# A Minibinder Against an ArsC Family Transcriptional Regulator: Reading an Interface One Replacement at a Time

The target is an ArsC family transcriptional regulator from Gammaproteobacteria bacterium SG8_31; the sequence shown may be one domain of it. The binder is a minibinder of 93 residues.

Target sequence: MAITLFGIASCDTCRKARRWLDENDLAYHYHDIRRDGLPATALKDWVRRAGWEAVLNRRSATWRRIPDVDRNIDGPEEAMVLMREYPPIIKRPILSAGKTLLVGFDPDEYAATLLGSSK

Starting binder sequence: MSEVVRELLEEAARQLKEAKENPDEMEAVRRQVKDGNGRTKYAKIAHFDGNAYFFLFDENAKRLLKSDLREAEEDPELAEEFRRKLKKLLGVQ

In silico complex, binder last:
């Protein structure tokens, strides 16, 4: 099961997630959204699985700088177009591994989902 | 006024064609226009999944119109309704 972690270089939560994965001996591919781009298929997958509101980072500085007319979003199509235009409004990191999708970094959630060994 | 409407309708048609030719693209074209009363309106045409969606907003970013352009192209009644609504919103005093 290949783990892909999506983020950007200057993201503290992304660094924490990478450290967590390293400390738990989980191999992963790191995809830098700004350097490598964001494929439309990946964004569609995330929005379908988690919902566009869960993927959108309204607390980002970038979100606050977007004109009001563009922030008036009525559904997933508009949200995804805006996320492609302004990648920093996507919550970071996003971990994808087969059927698993984790939005943001929560070490308890990562452990429960990725290490989920029975006791 | 009718020139603004004509230009927006031509842009909408152009963008629908672009969207059909490039179904993986997600992007928007934006225009700022003046209505018949000199008030600012904002038009946005968003590409998604081989379709295009037309939006019109007033000067306060309130959405006035949303139209699925593939549906309008395929249904003459929807096309006429879209054109009529657009003319009313841009020409109404």
């Amino acid at each position: 099961m290949a783990i892909t972690l999506f983020g950007i270089a200057s993201c503290d939560t992304c660094r924490k997630a990478r450290r967590w994965l390293d400390e738990n001996d989980l191999a992963y591919h790191y995809h830098d959204i700004r350097r490598d781009g964001l494929p439309a298929t990946a964004l569609k997958d995330w929005v379908r699985r988690a919902g566009w509101e869960a993927v959108l980072n309204r607390r980002s500085a970038t979100w606050r700088r977007i004109p009001d007319v563009d922030r008036n979003i009525d559904g997933p199509e508009e949200a995804m177009v805006l996320m492609r235009e302004y990648p920093p409004i996507i919550k970071r990191p996003i971990l994808s591994a087969g059927k698993t999708l984790l939005v943001g970094f929560d070490p308890d959630e990562y452990a429960a989902t990725l290490l989920g060994s029975s006791k | 006024m009718s020139e603004v409407v004509r230009e927006l309708l031509e842009e909408a048609a152009r963008q629908l064609k672009e969207a059909k030719e490039n179904p993986d693209e997600m992007e928007a074209v934006r225009r700022q226009v003046k209505d018949g009363n000199g008030r600012t309106k904002y038009a946005k045409i968003a590409h998604f999944d081989g379709n295009a969606y037309f939006f019109l907003f007033d000067e306060n970013a309130k959405r006035l119109l949303k139209s699925d352009l593939r549906e309008a192209e395929e249904d003459p009644e929807l096309a006429e309704e879209f054109r009529r609504k657009l003319k009313k919103l841009l020409g109404v005093q």

Every structure and every outcome here comes from computation; nothing has been measured, so whether any of these designs really binds is unknown.

The target offers a largely acidic surface with greasy patches. Its helices present Asp68, Val69, Asp70, Glu77, Glu78, Met80, Val81 and Glu85, with Ala40 and Lys44 nearby, and a loop supplies Asn72, Ile73 and Asp74. The binder meets this surface mostly with its strands and the loops between them. Its Phe48 lies against target Lys44, Glu77 and Met80, while Phe57 covers Val69 and Asn72. Around these aromatic rings sit basic side chains: Arg30 pairs with Asp70 and Glu85, Lys44 with Glu78, Arg63 with Asp74 and Glu78, and Lys66 with Asp74. Binder Asp49 reverses the pattern by pairing with target Lys44. Both chains have a Lys44, so the owner is always stated where confusion is possible.

Each variant below is compared with the baseline, meaning the best design so far.

## Lys66 to leucine

The first variant places leucine in place of Lys66, on the binder's fourth strand. In the baseline, this lysine forms a salt bridge with target Asp74.

The variant ranks far worse, and the starting design remains the baseline. The model doesn't settle on a placement for Leu66, so its new contacts can't be read. A likely factor is charge: leucine can't pair with an acidic residue.

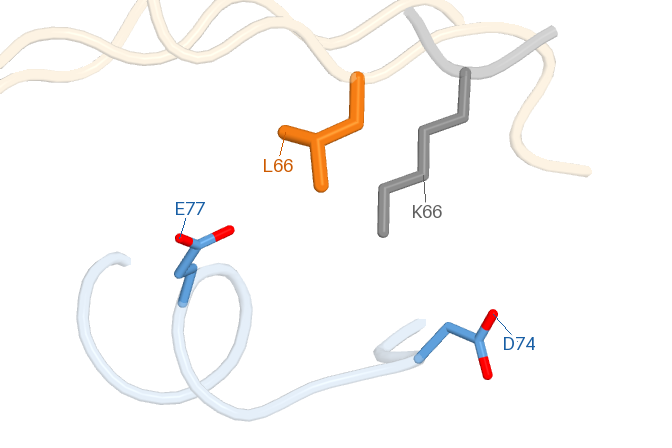
Leucine in place of Lys66, drawn with target Asp74 and Glu77. In every panel, a dashed line is a polar contact in that particular model; a bond that most other predictions lack is treated as absent in the text.

## Lys66 to tyrosine

The same position now receives tyrosine, which is aromatic and bulky but has a polar hydroxyl group. The residue it replaces is again the lysine paired with Asp74.

Predicted affinity is far lower, so the baseline stands. Once more the model gives no reliable placement. Tyrosine, like leucine, lacks the positive charge, which probably contributes to the loss.

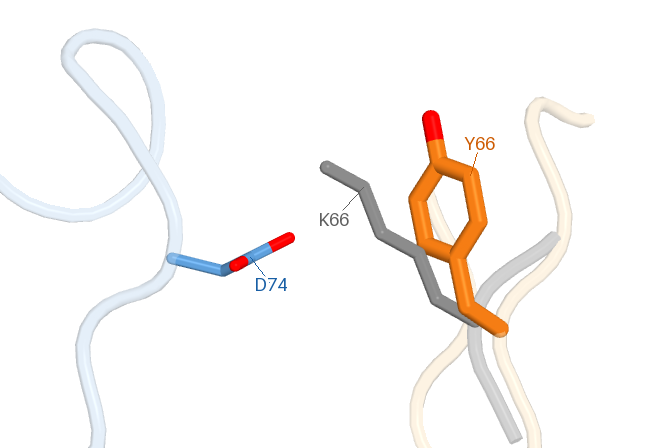
Tyrosine in place of Lys66, laid onto the earlier design's pose, with target Asp74.

## Glu27 to serine and His47 to isoleucine

Two replacements arrive together: serine in place of Glu27 on the first strand, and isoleucine in place of His47 on the second. Both original residues sit at the edge of the interface, only grazing target Val81.

The modelled interaction gets stronger, and this variant becomes the new baseline. Yet Ser27 and Ile47 also make just light contact with Val81, so the contacts don't explain the gain. Removing an acidic side chain near an acidic target may help, as may a greasier residue beside valine, but the pair can't be separated here.

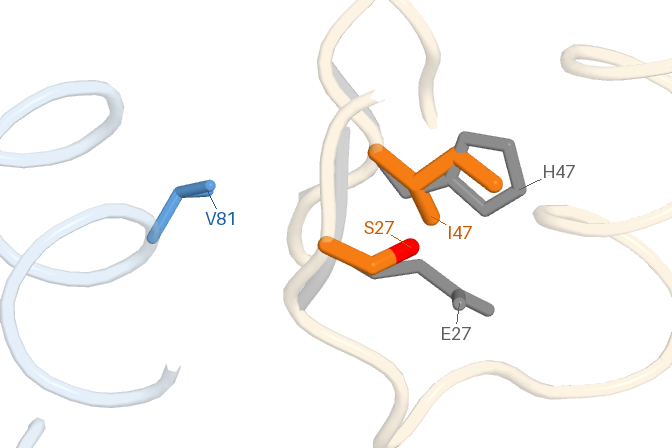
Serine in place of Glu27 and isoleucine in place of His47, with target Val81.

## Ile47 to leucine and Phe57 to glutamate

This variant puts leucine in place of Ile47 and glutamate in place of Phe57. Ile47 grazes Val81; Phe57, on the third strand, rests against target Val69 and Asn72.

It ranks about the same as the baseline, which is kept. Leu47 still only grazes Val81. Glu57 stays against Val69 and Asn72 and adds a hydrogen bond to Asn72. That polar contact may offset the lost aromatic surface, though the change at position 47 came with it.

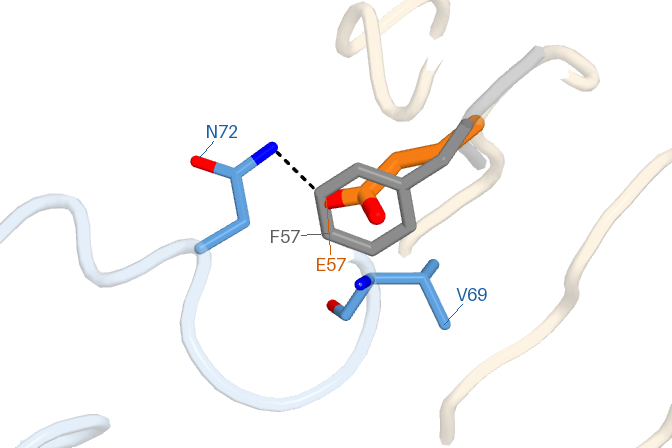
Glutamate in place of Phe57, with target Val69 and Asn72.

## Phe48 to glutamate

Glutamate now stands in place of Phe48, on the second strand. The phenylalanine covers target Lys44, Glu77 and Met80.

The prediction drops sharply: this variant ranks far worse and is set aside. Glu48 keeps contact with Glu77 and Met80 but loses target Lys44, while binder Tyr53 newly reaches Glu77. The likely problem is a negative charge placed beside acidic Glu77, where a greasy ring had been.

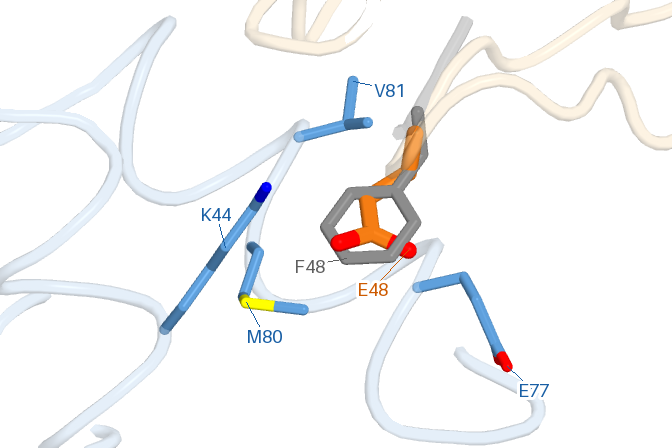
Glutamate in place of Phe48, with target Lys44, Glu77, Met80 and Val81.

## Arg30 to phenylalanine and Asp49 to valine

Here phenylalanine replaces Arg30 and valine replaces Asp49. Arg30, on the first strand, lies against Asp70 and forms salt bridges with Asp70 and Glu85. Asp49, in a loop, pairs with target Lys44.

Predicted affinity is far lower, and the baseline doesn't change. Neither new side chain has a dependable modelled position. Both replacements remove a charge that had an opposite partner, which plausibly accounts for the fall, but their separate shares remain unknown.

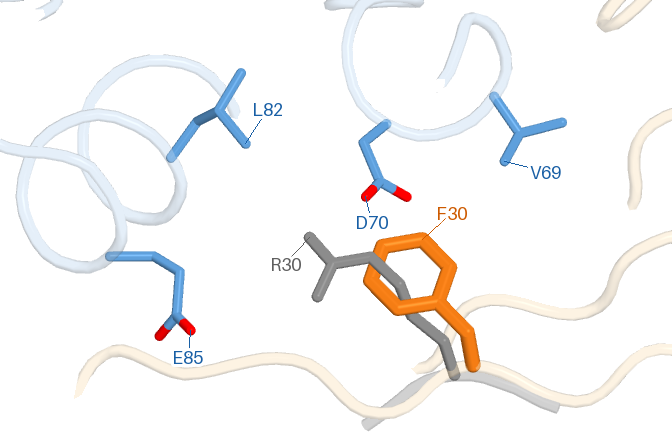
Phenylalanine in place of Arg30, with target Val69, Asp70, Leu82 and Glu85.

## Lys44 to arginine

Arginine takes the place of binder Lys44, on the second strand. The lysine forms a salt bridge with target Glu78.

The variant ranks far better and becomes the new baseline. Arg44 keeps the salt bridge with Glu78 and adds hydrogen bonds to the backbone of Val69 and Asn72. Binder Lys66 now pairs with Glu78 too. The probable reason is that arginine keeps lysine's positive charge while being able to form more hydrogen bonds at once.

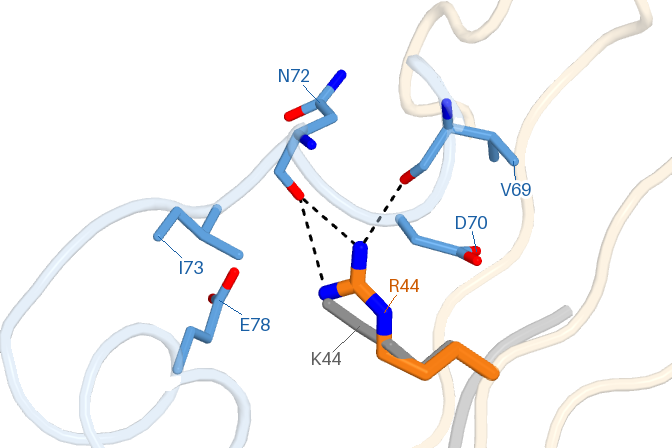
Arginine in place of binder Lys44, with target Val69, Asp70, Asn72, Ile73 and Glu78.

## Phe57 to leucine

Leucine replaces Phe57, this time alone. The phenylalanine still lies against Val69 and Asn72.

The modelled interaction gets weaker, and the baseline is retained. Leu57 makes only slight contact with those two residues, and Lys66 loses its salt bridge with Glu78. Leucine is greasy but smaller and has no ring, so it probably covers this patch less well.

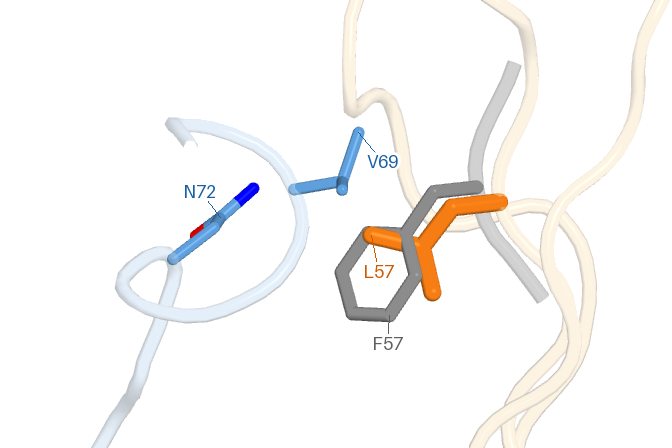
Leucine in place of Phe57, with target Val69 and Asn72.

## Arg63 to lysine

Lysine stands in place of Arg63, a loop residue. The arginine forms a hydrogen bond to the backbone of Asn72 and a salt bridge with Glu78.

This variant ranks worse and isn't carried forward. Lys63 pairs with both Asp74 and Glu78, but the hydrogen bond to Asn72 disappears, as does the salt bridge between Lys66 and Glu78. Charge is preserved, so the loss of arginine's extra hydrogen bonding is the likelier cause.

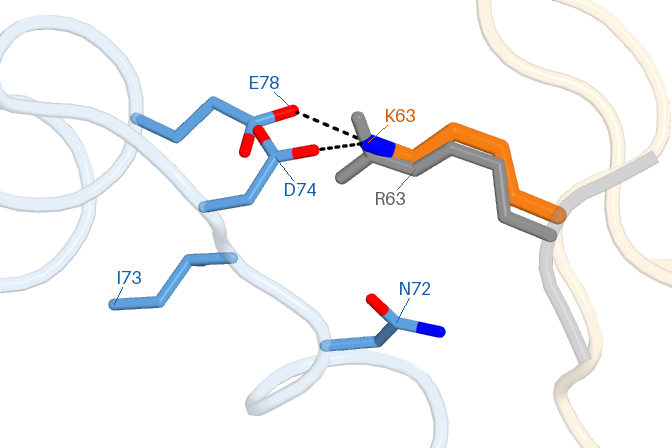
Lysine in place of Arg63, with target Asn72, Ile73, Asp74 and Glu78.

## Lys66 to alanine

Position 66 is tested again, now in a baseline that contains Arg44. Alanine replaces Lys66, whose salt bridge is with Glu78.

Predicted affinity is about the same, and the baseline stays in place. Ala66 has no steady contact with the target. Arg44 and Arg63 still pair with Glu78, which may be why losing a third positive partner costs little.

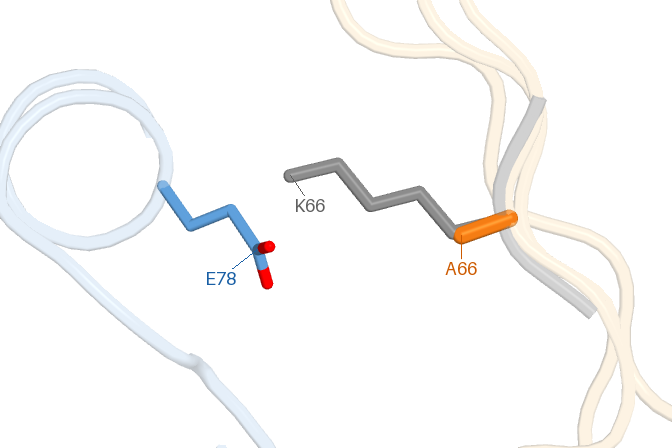
Alanine in place of Lys66, with target Glu78.

## Tyr42 to tryptophan and Phe57 to methionine

Tryptophan replaces Tyr42 on the second strand, and methionine replaces Phe57 on the third. Tyr42 sits against Val69; Phe57 covers Val69 and Asn72.

The pair ranks worse, leaving the baseline as it was. Trp42 keeps Val69, but Met57 touches Val69 without Asn72. Nearby, Arg30 loses its salt bridge with Glu85, and Arg44 gives up both backbone hydrogen bonds while gaining a salt bridge with Asp70. The lost hydrogen bonds may explain the decline, but which replacement causes it is unclear.

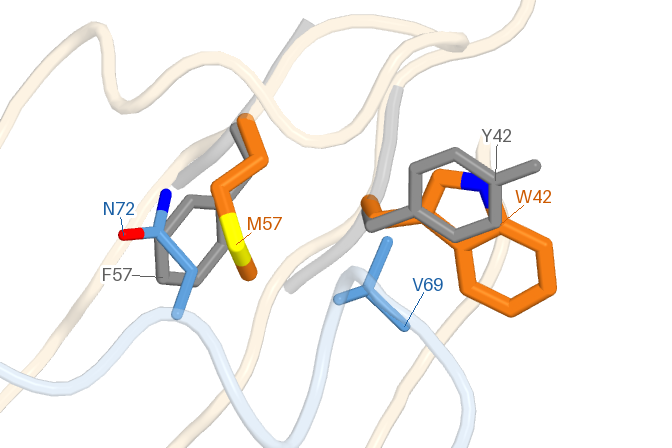
Tryptophan in place of Tyr42 and methionine in place of Phe57, with target Val69 and Asn72.

## Lys66 to glutamine

Glutamine, polar but uncharged, replaces Lys66 and its salt bridge with Glu78.

There is little to separate this variant from the baseline in the ranking, so the baseline is kept. Gln66 only skims Glu78, while Arg63 gains a hydrogen bond to Asn72. As with alanine, the other basic residues at Glu78 may cover for the missing charge.

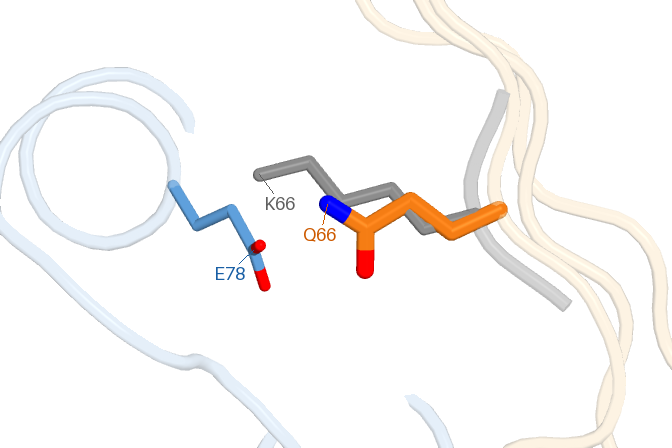
Glutamine in place of Lys66, with target Glu78.

## Phe48 to tyrosine

Tyrosine replaces Phe48, keeping the ring and adding a hydroxyl group. In this baseline, the phenylalanine covers target Lys44, Glu77, Met80 and Val81.

The modelled interaction is essentially unchanged in strength, and the baseline holds. Tyr48 rests mainly against Glu77. That narrower contact would suggest a cost, so the contacts don't explain the even result; retaining an aromatic ring may help.

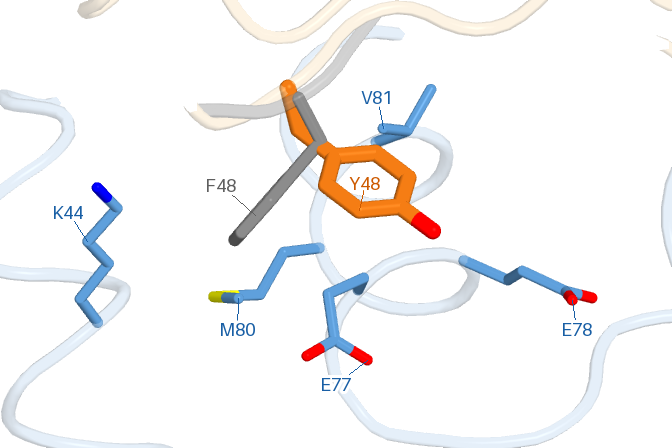
Tyrosine in place of Phe48, with target Lys44, Glu77, Glu78, Met80 and Val81.

## Phe55 to methionine and Arg63 to histidine

Methionine replaces Phe55 on the third strand, and histidine replaces Arg63 in the loop. Phe55 lies against Glu78; Arg63 bonds to the backbone of Asn72 and pairs with Glu78.

Predicted affinity is lower, and the variant is dropped. Met55 remains against Glu78, whereas His63 has only faint contact with Asn72, Asp74 and Glu78. Histidine is often uncharged near neutral pH, so a weakened charge pairing is a reasonable suspicion, though not an isolated one.

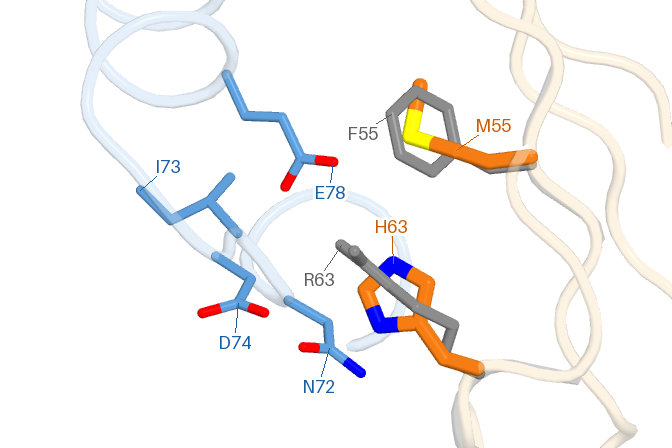
Methionine in place of Phe55 and histidine in place of Arg63, with target Asn72, Ile73, Asp74 and Glu78.

## Phe55 to alanine and Lys62 to serine

Alanine replaces Phe55, which lies against Glu78, and serine replaces Lys62, a loop residue that only brushes Asn72.

The variant ranks about level with the baseline, which remains. Ala55 has little contact with Glu78, and Ser62 still just brushes Asn72. Elsewhere, Ala46 reaches Val81, Tyr53 reaches Glu77, and Lys66 switches its salt bridge from Glu78 to Asp74. These new contacts may compensate for the lost ring.

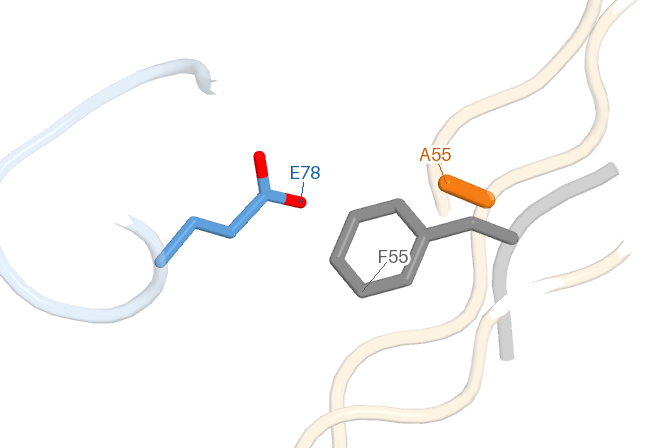
Alanine in place of Phe55, with target Glu78.

## Ser27 to alanine

Alanine replaces Ser27 on the first strand, where the serine lightly touches Val81.

No clear change appears in predicted affinity, and the baseline is kept. Ala27 touches Val81 just as lightly. Both side chains are small, and neither has much to do at this edge.

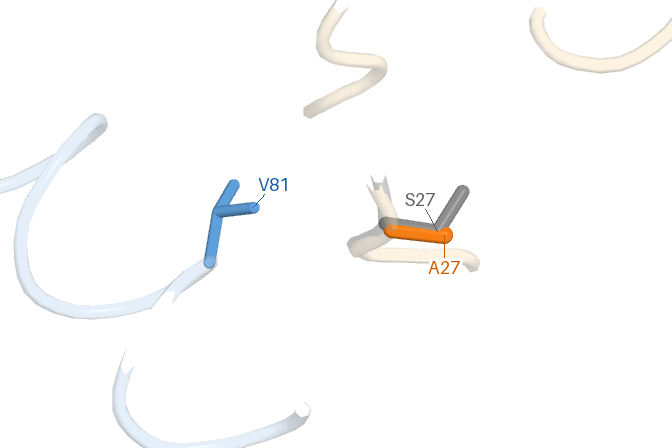
Alanine in place of Ser27, with target Val81.

## Asp49 to histidine and Phe57 to serine

Histidine replaces Asp49, which pairs with target Lys44, and serine replaces Phe57, which covers Val69 and Asn72.

This variant ranks far worse, so the baseline is unchanged. The model can't place either new residue with confidence. Histidine doesn't supply aspartate's negative charge, and serine is small and polar where a ring had been; either could matter, and the pair doesn't show which.

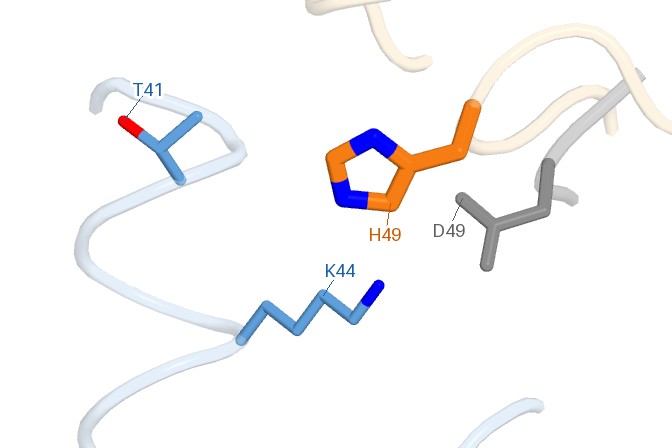
Histidine in place of Asp49, with target Thr41 and Lys44.

## The Final Design

The best design overall carries three replacements: serine in place of Glu27, arginine in place of Lys44, and isoleucine in place of His47. It ranks far better than the starting design, and its predicted interface is confident.

Final binder sequence: MSEVVRELLEEAARQLKEAKENPDEMSAVRRQVKDGNGRTKYARIAIFDGNAYFFLFDENAKRLLKSDLREAEEDPELAEEFRRKLKKLLGVQ

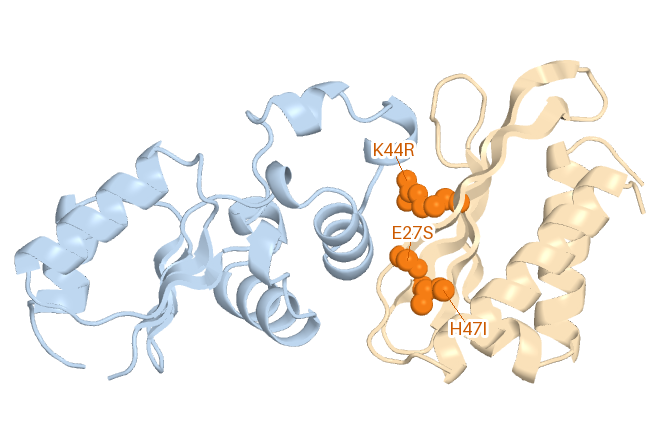
The whole final complex, with the target in pale blue, the binder in pale orange, and the side chains that differ from the start as orange spheres.

## What This Target Wants from a Binder

The predictions favor a basic binder face with aromatic anchors. Position 44 stands out: arginine there pairs with Glu78 and reaches the backbone of Val69 and Asn72, and is predicted to be much better than lysine. Position 63 also favors arginine, since lysine alone ranks worse and histidine does so in a pair.

At position 48, an aromatic ring is favored: phenylalanine and tyrosine rank alike, while glutamate is strongly disfavored. Position 57 favors phenylalanine over leucine. Methionine and serine appear there only in losing pairs, and glutamate held level in a pair before Arg44 was present, so polarity alone isn't ruled out.

Arg30 and Asp49 are best kept for their charge pairing, although no variant tests either alone. Position 66 depends on its surroundings: leucine and tyrosine fare very badly before Arg44 is present, while alanine and glutamine are tolerated after it. Whether the side chain or the new baseline makes that difference is untested.

Position 55 seems forgiving, since alanine holds level there alongside a second change. At the edge near Val81, serine and alanine at 27 are equivalent, and the gain from Ser27 with Ile47 remains shared between them. Above all, the predictions advise against placing negative charge beside Glu77 or giving up arginines that reach Asn72 and Glu78.